The target was a bacterial YdhG-like domain-containing protein, possibly one domain of a longer chain.

Target sequence: MAENKTKPTGVSPTKFINELEDPQQRKDCKQLVKMMKSATGEKAVMWGPSIVGFGAYHYKYASGHEGDMMIVGFAPRKSQLSLYLSCDIQQSADLLAKLGKHKTGKGCLYIKKLEDVDQDVLTALIQRGIDEVEQKHPQT

The site spanned a helix end and loop (S38 to E42), strand residue I71, a helical face running from Q127 to Q135, and the tail (P138 to T140). It combined the acidic side chains of E42, D131 and E134 with hydrophobic surface around I71 and I130.

The binder was a nanobody, numbered here sequentially rather than by an antibody scheme.

Starting sequence: DVQLVESGGGLVQPGGSLRLSCAASESISSLPRMAWYRQGPGEQRELVAVIRSDGSTRYADSVKGRFTISRDNAKNMVYLLMSNLRPEDTAVYYCNRPFKTPWGQGTQVTVSS

All structures and binding outcomes here were computed, and none was measured. At the start, binder R33, R52 and R58 formed salt bridges with target D131, and binder K100 paired with target E42. Binder Y37 hydrogen-bonded to target E134, while binder F99 lay against the hydrophobic patch. Each mutant was built on, and compared with, the best design so far, called the parent.

The combination R33Y, R58K and T101G ranked far worse, and the complex could not be modelled reliably. In the parent, R33 (CDR1) and R58 (CDR2) both paired with target D131, and R33 also touched Q127 and I130. T101 (CDR3) only grazed target T140. Losing a positive charge at 33 was a plausible cause, though the mutations were not tested separately.

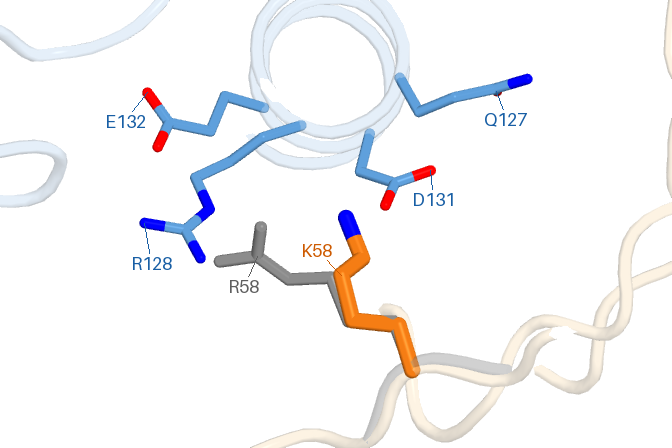
R58K near target Q127, R128, D131 and E132, with the mutant overlaid on the parent's pose, the old side chain gray, the new one orange and target residues blue. Dashes in these pictures mark polar contacts in a single prediction; a bond that most other predictions lack is treated as absent in the text.

F99L, in CDR3, was predicted to boost binding and became the parent. Phenylalanine had contacted target Y57, I71, I130, V133 and E134, whereas leucine met I71, V133, E134 and Q139. Target E134 lost its contacts with binder Y37 but gained a salt bridge from binder R33, and binder T101 reached target Q139. The smaller side chain may have let the binder settle differently while still covering the hydrophobic patch.

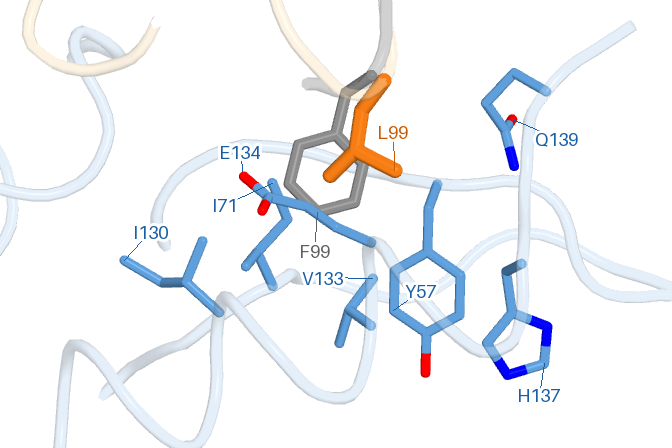
F99L among target Y57, I71, I130, V133, E134 and Q139.

R58V ranked better and was carried forward. Valine kept contact with target D131 but gave up the arginine's salt bridge, so the contacts alone did not explain the gain. With binder R33 and R52 close to the same aspartate, another long, positive side chain may have been redundant.

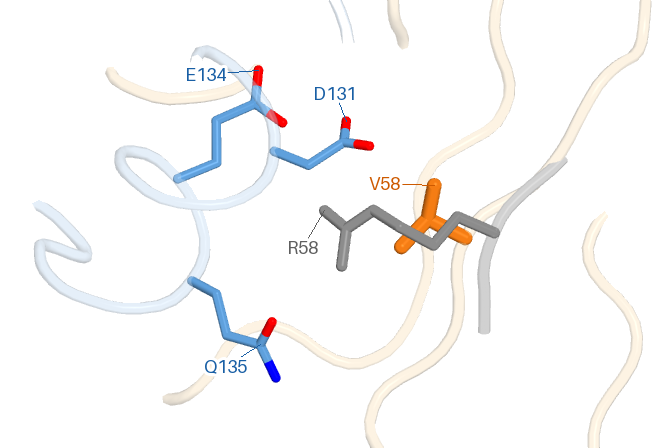
R58V beside target D131, E134 and Q135.

L99Q was a far poorer predicted binder. In this parent, leucine touched target Y57, I71, V133, E134 and Q139, and glutamine retained only E134 and Q139. Its polar amide probably suited the hydrophobic patch badly, leaving that surface without a partner.

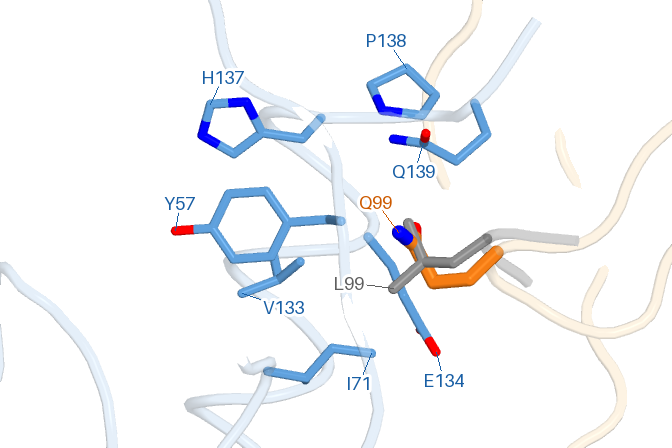
L99Q with target Y57, I71, V133, E134 and Q139.

L99S was also predicted to diminish binding sharply, and the binder's placement became uncertain. Serine is small and polar, and presumably could not replace leucine against target Y57, I71 and V133. The parent kept L99.

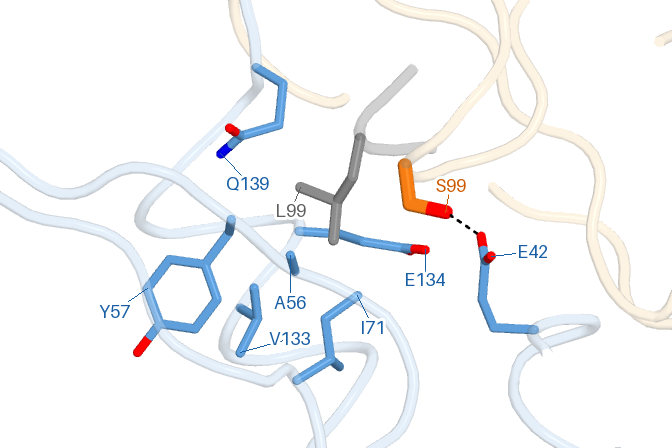
L99S with target Y57, I71, V133, E134 and Q139.

Together, P98L, L99S and T101R gave a better predicted binder, which became the parent. Proline 98 had touched only target E134, but leucine there also reached E42 and I71. S99 left the hydrophobic patch, hydrogen-bonded to target E134 and stayed against Q139. R101 exchanged threonine's contact with target Q139 for hydrogen bonds to T140, including its backbone. Elsewhere, binder Y37 regained target E134 and binder Q44 met target P138, while hydrogen bonds from binder R33 to target Q127 and binder W103 to target Q139 disappeared.

The serine that had fared badly alone was thus accommodated in a remodelled CDR3. L98 may have taken over the job of covering target I71, freeing position 99 for a polar role, but no single mutation could be credited with the gain.

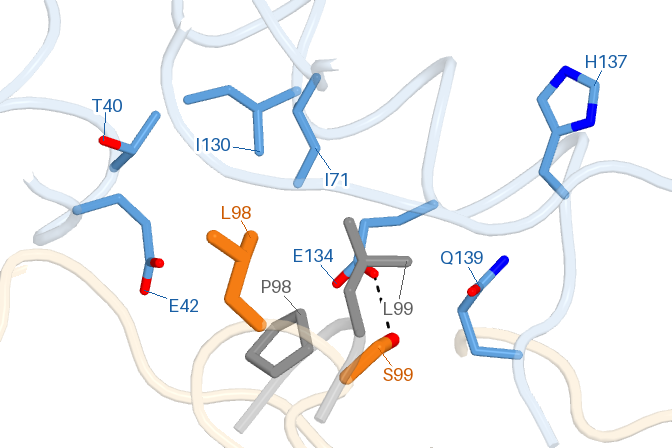
P98L and L99S near target E42, I71, E134 and Q139.

L31I, in CDR1, left the ranking about the same and was not kept. Neither side chain made lasting contact with the target. Small shifts nearby, such as binder P32 touching target S38 instead of T40, had no evident net effect.

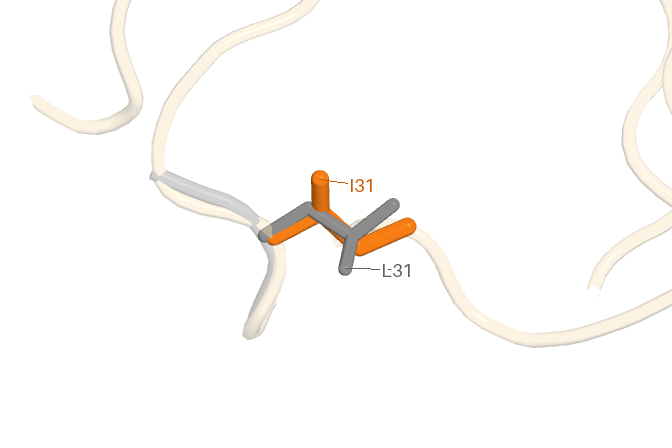
L31I, with no target residue close enough to be drawn.

The mutant carrying R33Q, L98P and S99R ranked far worse and yielded no dependable model of the complex. The parent's R33 formed salt bridges with target D131 and E134, which neutral glutamine cannot do. Proline at 98 had earlier fallen short of target I71, and arginine was far bulkier than the serine bonded to target E134. Any of these changes could have been responsible.

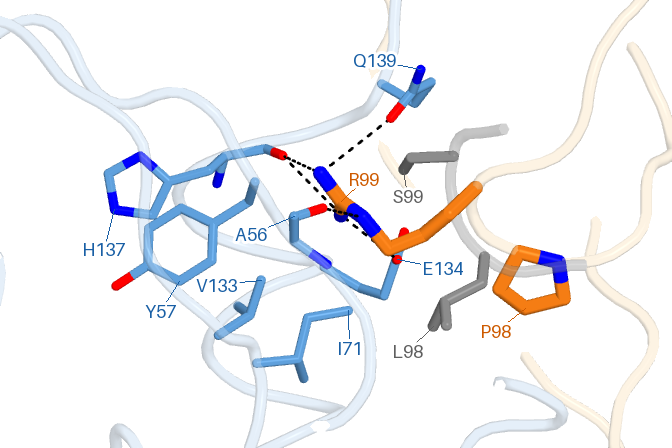
L98P and S99R near target Y57, I71, V133, E134 and Q139.

P32G was predicted to diminish binding greatly. This CDR1 proline had rested against target A39, T40 and G41, whereas glycine held no consistent contact. The ring probably supplied both a compact surface that fitted the helix end and stiffness for the binder's loop, and glycine offers neither.

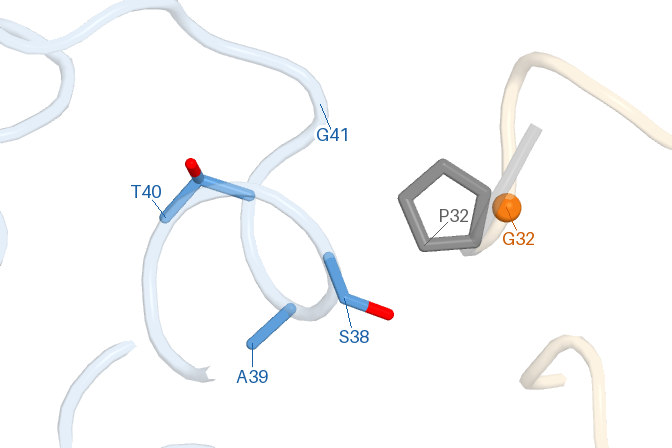
P32G beside target S38, A39, T40 and G41.

G55D, in CDR2, made little difference to predicted binding and was not carried forward. Neither residue engaged the target, which may be why an added negative charge was tolerated despite the acidic site.

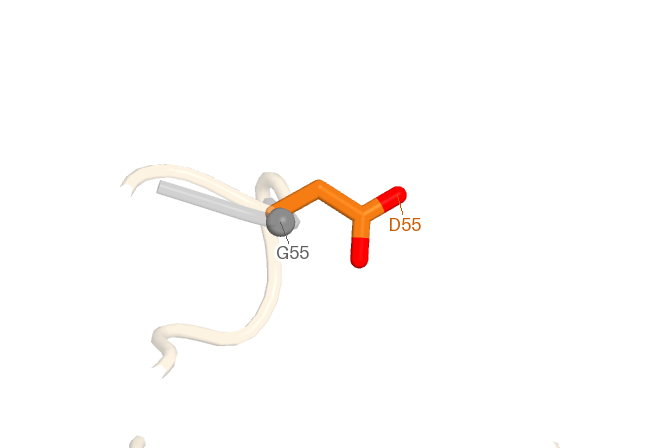
G55D, with no target residue near enough to appear.

Combining L98F, S99D and R101T produced a much poorer predicted binder whose position on the target was unresolved. Phenylalanine may have been too large for leucine's place among target E42, I71 and E134. Aspartate put a negative charge where serine had bonded to target E134, inviting repulsion, and threonine was probably too short to keep arginine's bonds to target T140. Their individual costs remained unknown.

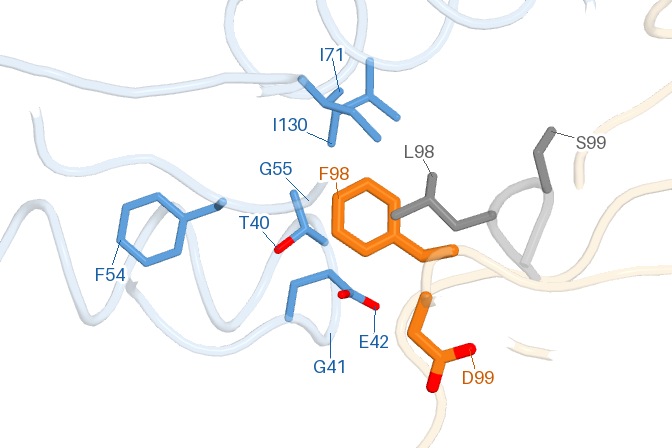
L98F and S99D, overlaid on the parent's pose, near target T40, G41, E42, I71 and I130.

P32R ranked far worse. Arginine touched and hydrogen-bonded to target S38 but abandoned proline's contacts with A39, T40 and G41. CDR3 was disturbed too: binder R97 lost its bond to the target T40 backbone, binder L98 lost contact with target E134, and binder S99 bonded to E134 through its backbone instead of its side chain. As with glycine, the loss of proline's close, rigid fit was a likely explanation.

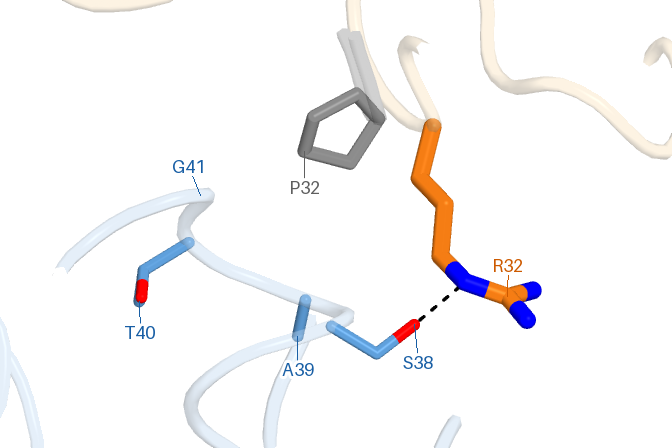
P32R beside target S38, A39, T40 and G41.

With D54N, predicted binding was essentially unchanged, and the parent stayed. This CDR2 position had no persistent target contact as either residue, so its charge appeared to matter little.

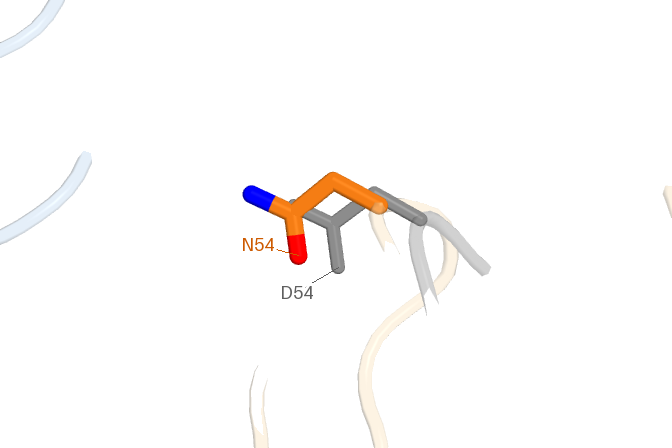
D54N, with no target residue within drawing range.

R33I, R52M and R101G together were predicted to diminish binding severely, and no trustworthy binding arrangement emerged. In the parent, R33 paired with target D131 and E134, R52 paired with D131 and touched Q127, and R101 bonded to T140. None of the replacements could supply a charge or an equivalent side-chain hydrogen bond. The result suggested that these arginines mattered as a group, without showing which mattered most.

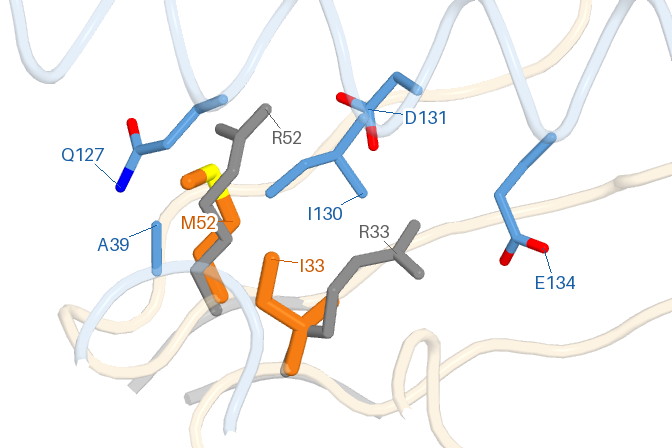
R33I and R52M, overlaid on the parent's pose, near target Q127, I130, D131 and E134.

S56I, in CDR2, ranked about level with the parent and was not adopted. Neither residue held on to the target. The model lost the salt bridges from binder R33 to target E134 and binder R52 to target D131, along with binder R97's bond to target T40. It gained a hydrogen bond from binder R33 to target Q127 and contact between binder P32 and target S38. Individual polar contacts could apparently shift at little cost.

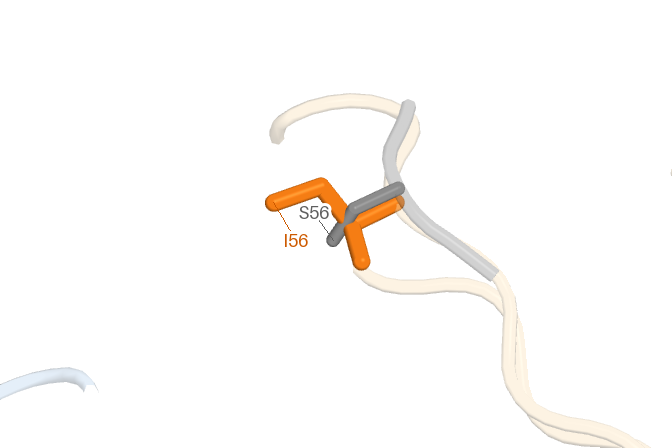
S56I, with no target residue close enough to be shown.

The best design overall carried R58V, P98L, F99S (by way of leucine) and T101R. It ranked far better than the start, and its interface was predicted with confidence.

Final sequence: DVQLVESGGGLVQPGGSLRLSCAASESISSLPRMAWYRQGPGEQRELVAVIRSDGSTVYADSVKGRFTISRDNAKNMVYLLMSNLRPEDTAVYYCNRLSKRPWGQGTQVTVSS

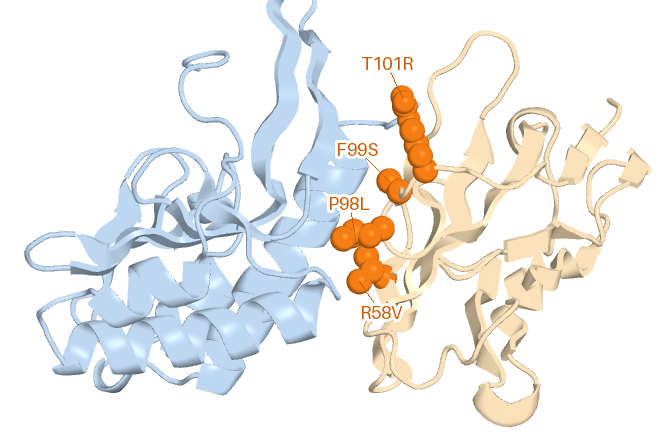
The whole final complex, with the target pale blue, the binder pale orange and side chains that differ from the start as orange spheres.

For this target, the predictions favored a binder that covered I71 with a hydrophobic side chain and met the surrounding acids with positive charges and hydrogen-bond donors. Leucine supplied that cover from binder position 99, or from 98 alongside S99 and R101. Binder P32 fitted target A39 to G41, and binder R33 and R52 faced target D131, with R33 also reaching E134. Valine was preferred to a further arginine at binder position 58.

In the final model, binder Y37 and S99 hydrogen-bonded to target E134, binder R97 and K100 paired with target E42, and binder R101 and W103 held target T140, although Y37, R97, K100 and W103 were never varied. Binder positions 31 and 54 to 56 tolerated the mutations tried but offered no gain. The predictions argued against replacing P32 with glycine or arginine, making position 99 polar with nothing else covering target I71, or removing the interface arginines at 33, 52 and 101 together.